Fitting an antibody to a DUF2442 domain-containing protein

The surface this antibody covers, on a DUF2442 domain-containing protein from Rhodospirillales, has three parts: a hydrophobic patch formed by helices, a strand carrying acidic side chains, and a loop with glycine beside tryptophan. The binder is an Fv, made of paired heavy and light variable domains.

Target sequence: MNLFEITAAVAHPDHTVTITWTDGMIGVVDFLPIIDRGGWFTPLRDGDYFAATMVVLPGGAGVTWPEEIDYSADFLRLVAFPDGLPG

Starting design: VH: QVQLVQSGAEVKKPGASVKVSCKAFGYTSILFSTHWVRQAPGQGLEWVGWIRRYRGRTNYAQKFQGRVTMTRDTSISTAYMELSRLRSDDTAVYYCARENMFELAMVIWGQGTMVTVSS VL: DIQMTQSPSSVSASVGDRVTIACRASESIDYNVNWYQQRPGKAPQLLIYAASTLYSGVPSRFSGSGSGTDFTLTINSLQPEDFATYYCQQDYTKSGTFGGGTKLEIK

Computed backbone of the complex, before any changes:
Amino acid sequence: MNLFEITAAVAHPDHTVTITWTDGMIGVVDFLPIIDRGGWFTPLRDGDYFAATMVVLPGGAGVTWPEEIDYSADFLRLVAFPDGLPG
Amino acid sequence: QVQLVQSGAEVKKPGASVKVSCKAFGYTSILFSTHWVRQAPGQGLEWVGWIRRYRGRTNYAQKFQGRVTMTRDTSISTAYMELSRLRSDDTAVYYCARENMFELAMVIWGQGTMVTVSS
Amino acid sequence: DIQMTQSPSSVSASVGDRVTIACRASESIDYNVNWYQQRPGKAPQLLIYAASTLYSGVPSRFSGSGSGTDFTLTINSLQPEDFATYYCQQDYTKSGTFGGGTKLEIK
Repeated sequence: MNLFEITAAVAHPDHTVTITWTDGMIGVVDFLPIIDRGGWFTPLRDGDYFAATMVVLPGGAGVTWPEEIDYSADFLRLVAFPDGLPG
Repeated sequence: QVQLVQSGAEVKKPGASVKVSCKAFGYTSILFSTHWVRQAPGQGLEWVGWIRRYRGRTNYAQKFQGRVTMTRDTSISTAYMELSRLRSDDTAVYYCARENMFELAMVIWGQGTMVTVSS
Repeated sequence: DIQMTQSPSSVSASVGDRVTIACRASESIDYNVNWYQQRPGKAPQLLIYAASTLYSGVPSRFSGSGSGTDFTLTINSLQPEDFATYYCQQDYTKSGTFGGGTKLEIK
């Protein structure tokens, strides 16, 4: 169960994702640091592929890519606003 | 602060199964995957597998495939590892561990659960 | 699975020494190596991730380097509390393979 749900998300070729959550907050998550690790993240290095293949999961639960790379809405909220999750 | 607390020591006979629990306390328990790592007495660390926080997807080390099942109960912030058809060489301390915010490394470790398999 | 080979298996050193521990991957893994310290009777603790990034709260005498297949952990000015076993670990794949460990004994 997520504290926040995604109402919209747009992945960009520069490896960022702009996300709107149900409370109206808008944030940007930069995926380049994890993608630069390589390994099983390597397909996402192609910015056009990154942007084109991201899908918002049912009910705004998170985002996913075909490589079984998934991140929950709450995790993305913490990354975008590290001081902003309730204690 | 974030803490992982594991179930107590177990003594089992060959052929039995064991289920070890790992309860998370603190905020970050909702957001992170759980790894299981074991260490036989006097030996090194051996990765057993992990269960991812979202959708409960699992990956197991090949040597444990078919004998290990990792599950979770998110309502009580608890992960489980069950190992079946136990052998004497499964005697080890079993640790649960959780990765950091962006899945970079195993940051938070449980205290370990000793599992002894003897006839 | 990717194999991680650590050397040496043990090392004996004095307080104040510089100690270097090596880890080799069976194939290129970029900088997807983590280093852990395990003191006797305790769970492991993260020291370094992404080959060279020092984890929060870890003393600056610890450092990591390398990429591809060859990685090192260095302890500058060894302290008595550094008596422990050290493990490298790859996270390049969806499974986490550990090296065999290096036991550091303080003279």

Antibody residues carry H: or L: for the heavy or light chain, and target residues have no prefix. Numbering runs sequentially along each chain rather than following an antibody scheme. Binding has not been measured, and every structure and outcome here is a computed prediction.

1. The first mutant is H:L31Y + L:Y92V. H:L31 rests against D74, F75 and L78, while L:Y92 covers G38 and G39 and shares a backbone hydrogen bond with W40. The prediction is a step back from the starting design. No reliable bound arrangement emerges, so crowding at the helix and lost coverage of the loop both remain possible causes.

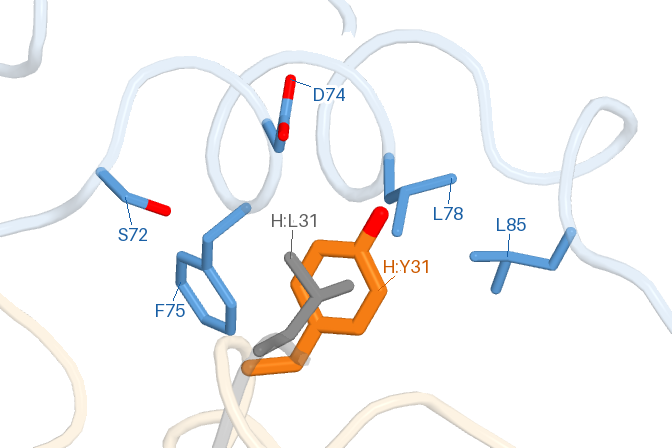
H:L31Y near D74, F75 and L78, with the old side chain gray, the new one orange and target residues blue. In every panel, a dashed line is a polar contact in that particular model; the text goes by what most predictions agree on, which may be fewer bonds.

2. In L:D30R + L:T93R, arginines replace an aspartate that forms a salt bridge with R45 and a threonine that grazes W40. This mutant is predicted to bind less favorably than the starting design. Its placement is uncertain, but extra positive charge near R45 could turn attraction into repulsion.

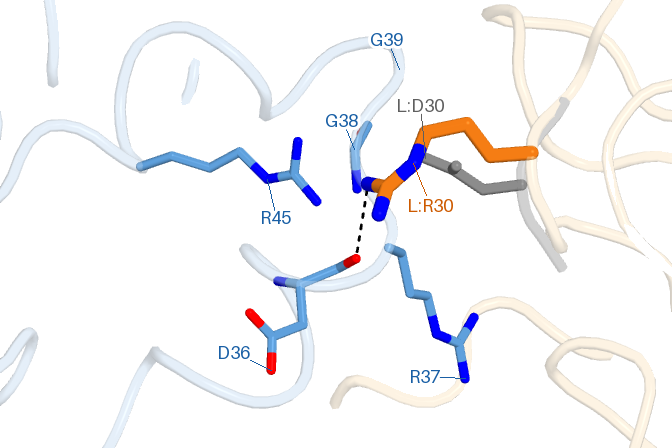
L:D30R beside target residues D36, R37 and R45.

3. H:R55Q + H:F102M changes an arginine that brushes L57, T64 and D70, and a phenylalanine nestled against F31, I34, F75 and V79. Calculations indicate that the pair is roughly neutral toward complex formation, and it is not kept. Methionine retains the ring's partners except F31, and H:F32 now meets F75, suggesting that another hydrophobic side chain can serve this patch.

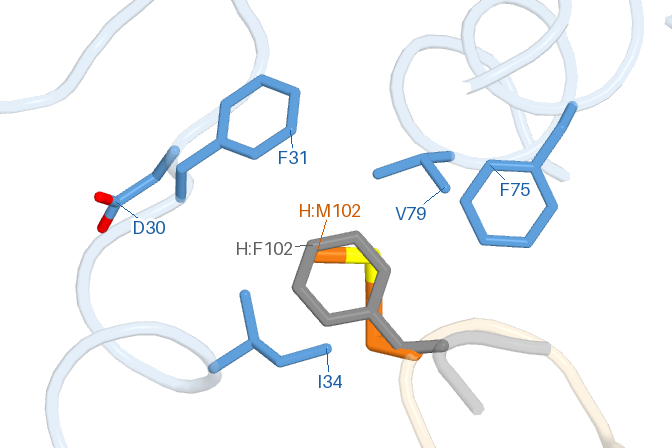
H:F102M with target residues F31, I34, F75 and V79.

4. L:K94N replaces a lysine that lies against W40, hydrogen-bonds to the E67 backbone and forms a salt bridge with E68. Predicted binding is weaker than in the starting design. The new contacts cannot be assigned with confidence, but short, neutral asparagine probably cannot both cover the tryptophan and reach the acidic residues.

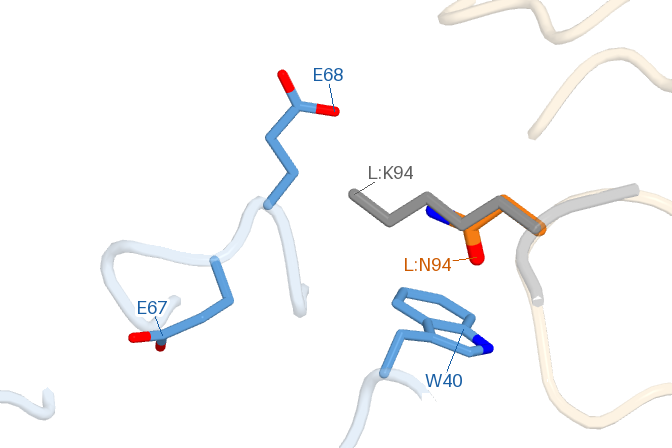
L:K94N laid onto the earlier design's pose, with W40, E67 and E68.

5. L:Y92E puts glutamate in place of the tyrosine covering G38 and G39. This replacement is expected to weaken binding. The model settles on no dependable complex. Glycines leave the backbone exposed, which plausibly suits a flat ring better than a charged carboxylate.

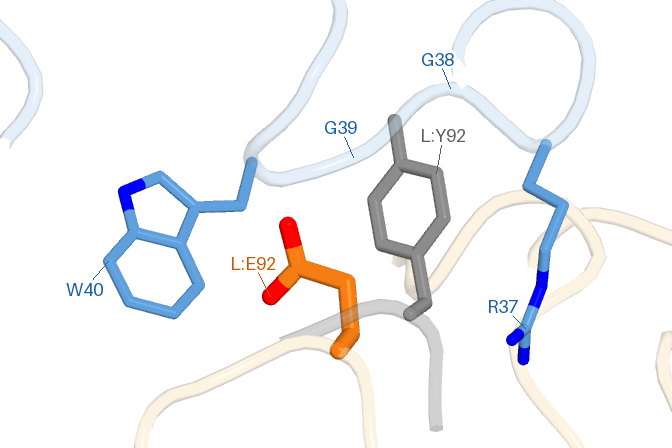
L:Y92E alongside target residues G38, G39 and W40.

6. H:R53K + L:K94R exchanges basic residues at two sites: H:R53 touches F75, and L:K94 engages W40, E67 and E68. Recognition of the target is predicted to improve, making this the best design so far. H:K53 now meets Y71, while L:R94 stays on W40 and hydrogen-bonds to the backbones of both E67 and E68. Arginine's extra hydrogen-bond donors may help, though either replacement could be responsible. The gain comes despite losing the salt bridge from L:94, the H:L31 contact with L78 and the L:Y92 backbone bond to W40.

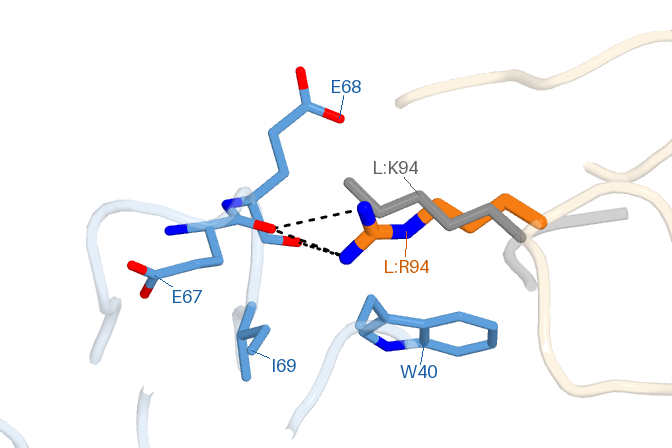
L:K94R with target residues W40, E67 and E68.

7. H:R52K + H:Y54S alters the second heavy-chain binding loop, where H:R52 holds E68 by a salt bridge and a hydrogen bond to its backbone, and H:Y54 lies over L57, A61 and D70. The computed result is a regression from the best design so far, with no trustworthy docking. Lysine may not reproduce arginine's bonding geometry, or serine may offer too little nonpolar surface.

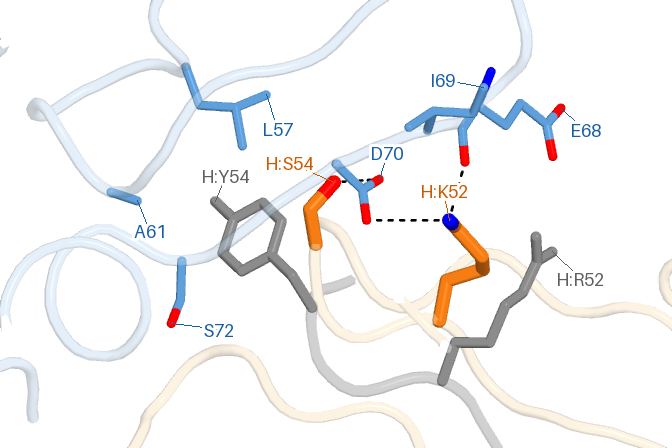
H:R52K and H:Y54S near L57, A61, E68 and D70.

8. L:Y92T replaces the tyrosine that now rests on G39 alone. In the model, this mutant binds far less favorably than the best design so far, and its position on the target is unresolved. Together with the valine and glutamate mutants, this suggests that the loop favors a broad aromatic face.

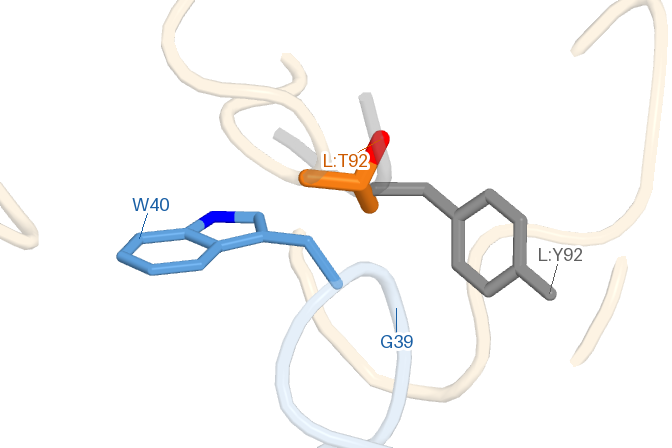
L:Y92T beside target residues G39 and W40.

9. H:L31I + H:E103L changes a leucine touching D74 and F75 and a glutamate that only skims R37. The pair is calculated to have little effect on complex formation and is set aside. H:I31 has no lasting contact, while the H:L103 backbone hydrogen-bonds to R37. Elsewhere, H:R52 pairs with D70, H:N100 meets F75 and the H:M101 backbone bonds to Y71, so gains may offset losses.

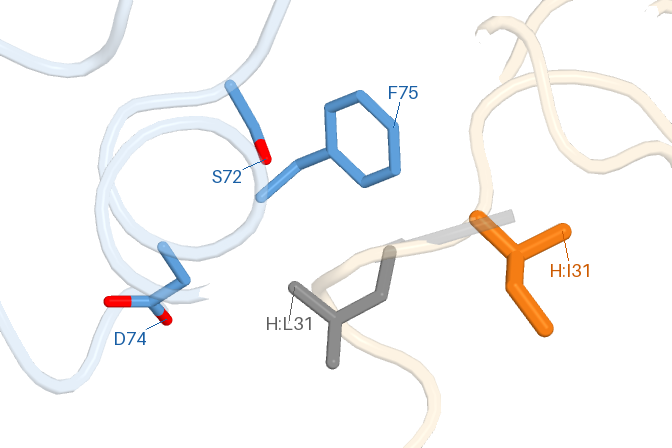
H:L31I with target residues S72, D74 and F75.

10. H:F32L + L:R94V replaces a ring that leans on F75 and the arginine spanning W40 and the backbones of E67 and E68. Predicted binding is much weaker than in the best design so far. There is no reliable structure to inspect, but valine's side chain cannot donate hydrogen bonds. That fits the result for L:K94N, although H:F32L may contribute too.

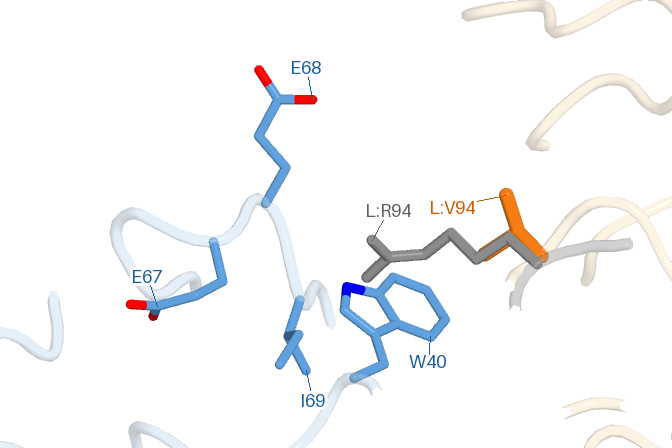
L:R94V near target residues W40, E67 and E68.

11. In H:I30Q + H:K53Y, the outgoing isoleucine has no consistent target partner, and the lysine touches Y71. These replacements are expected to leave binding about the same, and neither is kept. H:Q30 is likewise unengaged, while H:Y53 lies against S72 and F75, apparently trading one contact for others of similar value. The L:Y92 backbone bond to W40 returns and L:R94 pairs with E68, without a net gain.

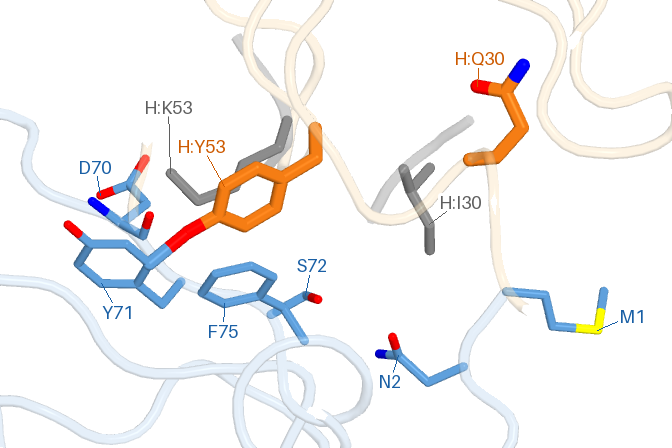
H:I30Q and H:K53Y with Y71, S72 and F75.

12. H:Y54V + H:L104T replaces the tyrosine over L57, A61 and D70 and a leucine pressed against R37. Predicted recognition improves greatly, and this becomes the best design so far. H:V54 sits along D70, Y71 and S72, H:T104 hydrogen-bonds to R37, and H:R55 gains a hydrogen bond to T64. Compact valine may fit the strand more closely, while threonine gives R37 a polar partner. Their separate contributions are unknown.

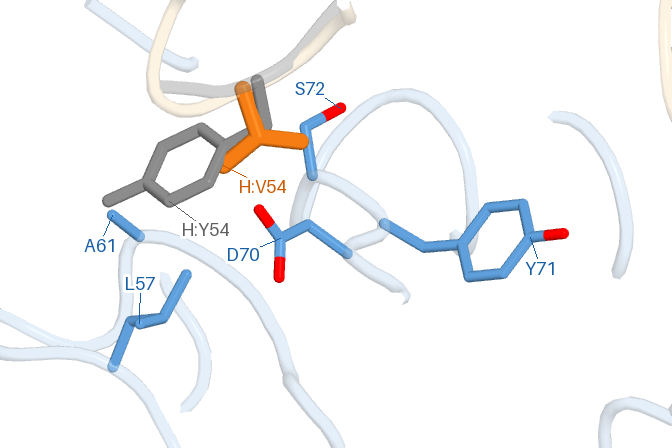
H:Y54V among L57, A61, D70, Y71 and S72.

13. H:R52H changes only the arginine at H:52, which forms a salt bridge with E68. The prediction is a large step down from the best design so far, with no clear binding arrangement. Histidine is shorter and mostly uncharged, so it probably complements the acidic strand poorly.

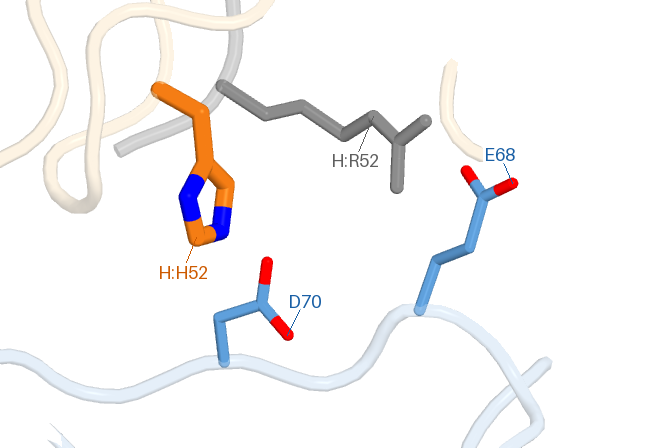
H:R52H beside target residues E68 and D70.

14. H:Y27M + H:K53Y replaces a tyrosine that currently has no stable target contact and the lysine on Y71. The modelled mutant binds less favorably than the best design so far. H:M27 stays unengaged and H:Y53 touches S72. H:L31 regains L78 and H:R57 pairs with D70, but H:R55 loses its bond to T64. These mixed changes do not clearly explain the decline, especially as H:K53Y is part of a neutral pair in mutant 11.

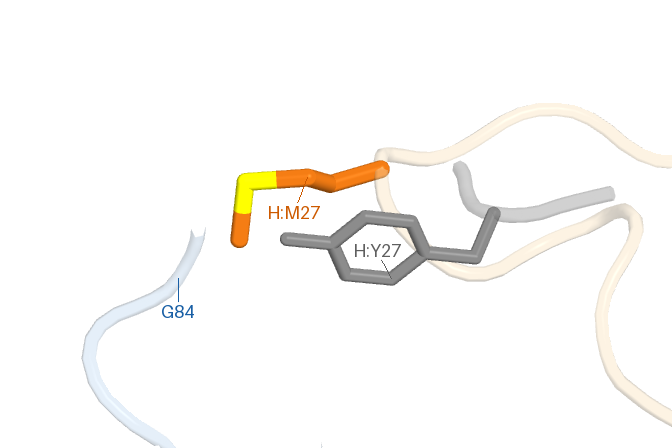
H:Y27M near G84, with the old binder laid onto the new pose.

15. H:F32P puts proline in place of the phenylalanine against F75. Calculations indicate that it favors complex formation, and it is carried forward. H:P32 touches both Y71 and F75, H:I30 reaches D74 and L78, and H:R55 settles against D70. Proline restricts the backbone and may shape this loop to fit the helix. Meanwhile, H:L31 leaves D74, H:K53 leaves Y71 and H:R52 loses its salt bridge to E68, so that bridge alone may not explain mutant 13.

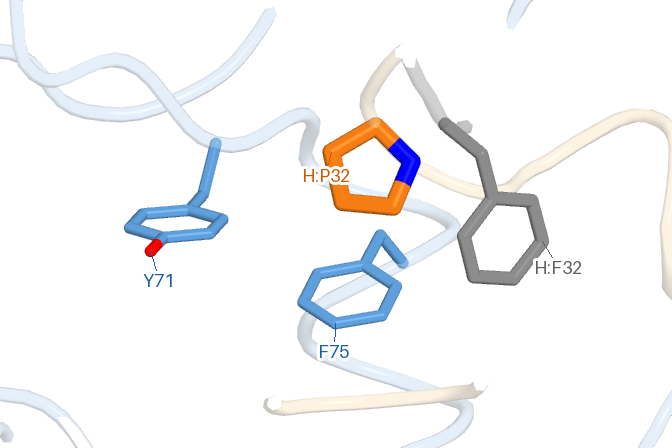
H:F32P with target residues Y71 and F75.

16. H:R55Y + H:R57K replaces two arginines, the first lying on L57 and D70, the second touching E68 and forming a salt bridge with it. Computed binding is weaker than in the best design so far. H:K57 preserves both E68 interactions and H:K53 gains a salt bridge to D74, but H:Y55 keeps only L57. Losing a positive side chain beside D70 is a plausible cost, though it is not tested alone.

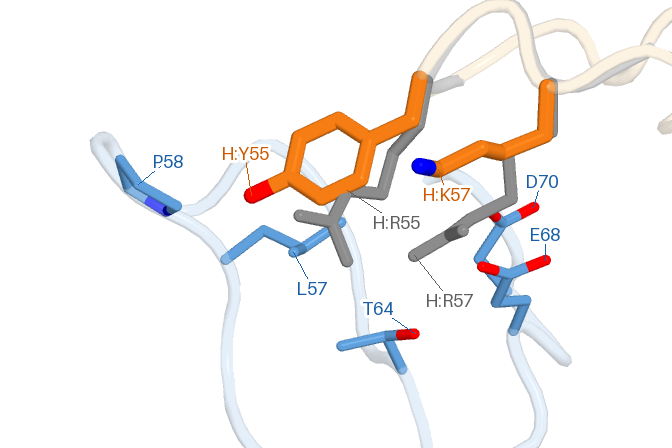
H:R55Y and H:R57K near L57, E68 and D70.

17. H:L31F + H:V54Y enlarges the leucine on F75 and the valine along D70, Y71 and S72. The pair is expected to make binding much weaker. H:F31 finds no steady partner, and H:Y54 touches L57 and D70. H:Y27 gains contact with D74 and H:S29 bonds to S72, but H:I30 loses D74 and H:P32 loses Y71 and F75. The added bulk may push the loops out of their close fit.

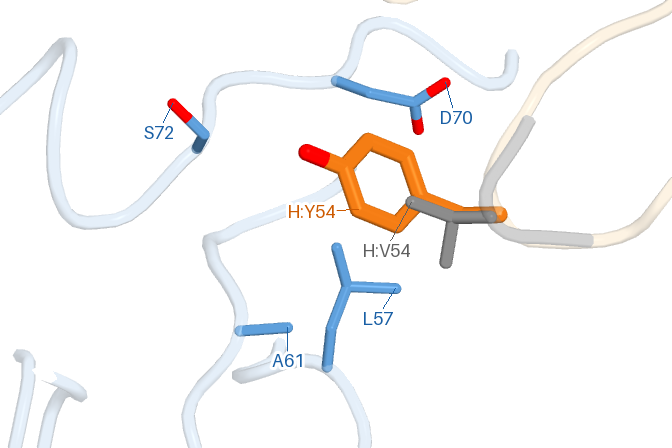
H:V54Y with L57, D70 and S72, the old binder laid onto the new pose.

The best design overall is mutant 15, which carries H:F32P + H:R53K + H:Y54V + H:L104T + L:K94R. It is predicted to bind far better than the starting design, and its interface is modelled with confidence.

Final design: VH: QVQLVQSGAEVKKPGASVKVSCKAFGYTSILPSTHWVRQAPGQGLEWVGWIRKVRGRTNYAQKFQGRVTMTRDTSISTAYMELSRLRSDDTAVYYCARENMFETAMVIWGQGTMVTVSS VL: DIQMTQSPSSVSASVGDRVTIACRASESIDYNVNWYQQRPGKAPQLLIYAASTLYSGVPSRFSGSGSGTDFTLTINSLQPEDFATYYCQQDYTRSGTFGGGTKLEIK

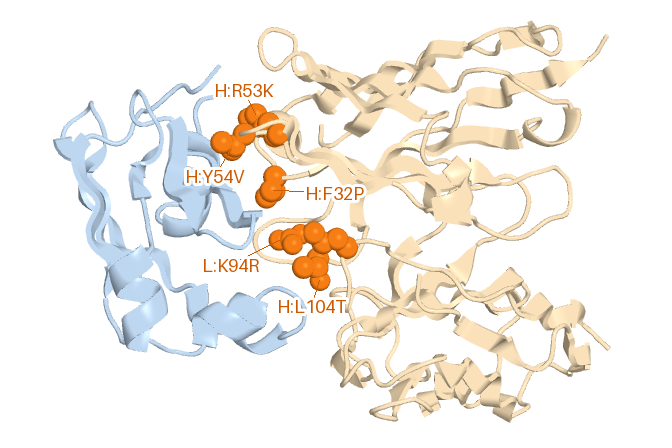
The whole final complex, with the target pale blue, the binder pale orange and side chains that differ from the start as orange spheres.

On this target's helical patch, the predictions favor hydrophobic side chains. H:F102 lies against V29, F31, I34, Y71 and F75, H:M101 covers L78 and V79, and H:I30, H:L31 and H:P32 gather around F75. Proline at H:32 helps on its own, and methionine appears tolerated at H:102.

Along the acidic strand, they favor compact valine at H:54 among arginines at H:52, H:55 and H:57. Around R37, the preferred design offers hydrogen-bonding partners, H:T104 and L:N32. At the neighboring loop it places tyrosine at L:92 over G39, H:W50 against W40, and a long, basic side chain at L:94 that reaches from W40 to the E67 backbone.

The clearest things to avoid, each predicted to weaken binding as a single replacement, are threonine or glutamate at L:92, asparagine at L:94 and histidine at H:52. Aromatic bulk at H:31 or H:54 and added positive charge near R45 also look unfavorable, although that evidence comes only from paired replacements.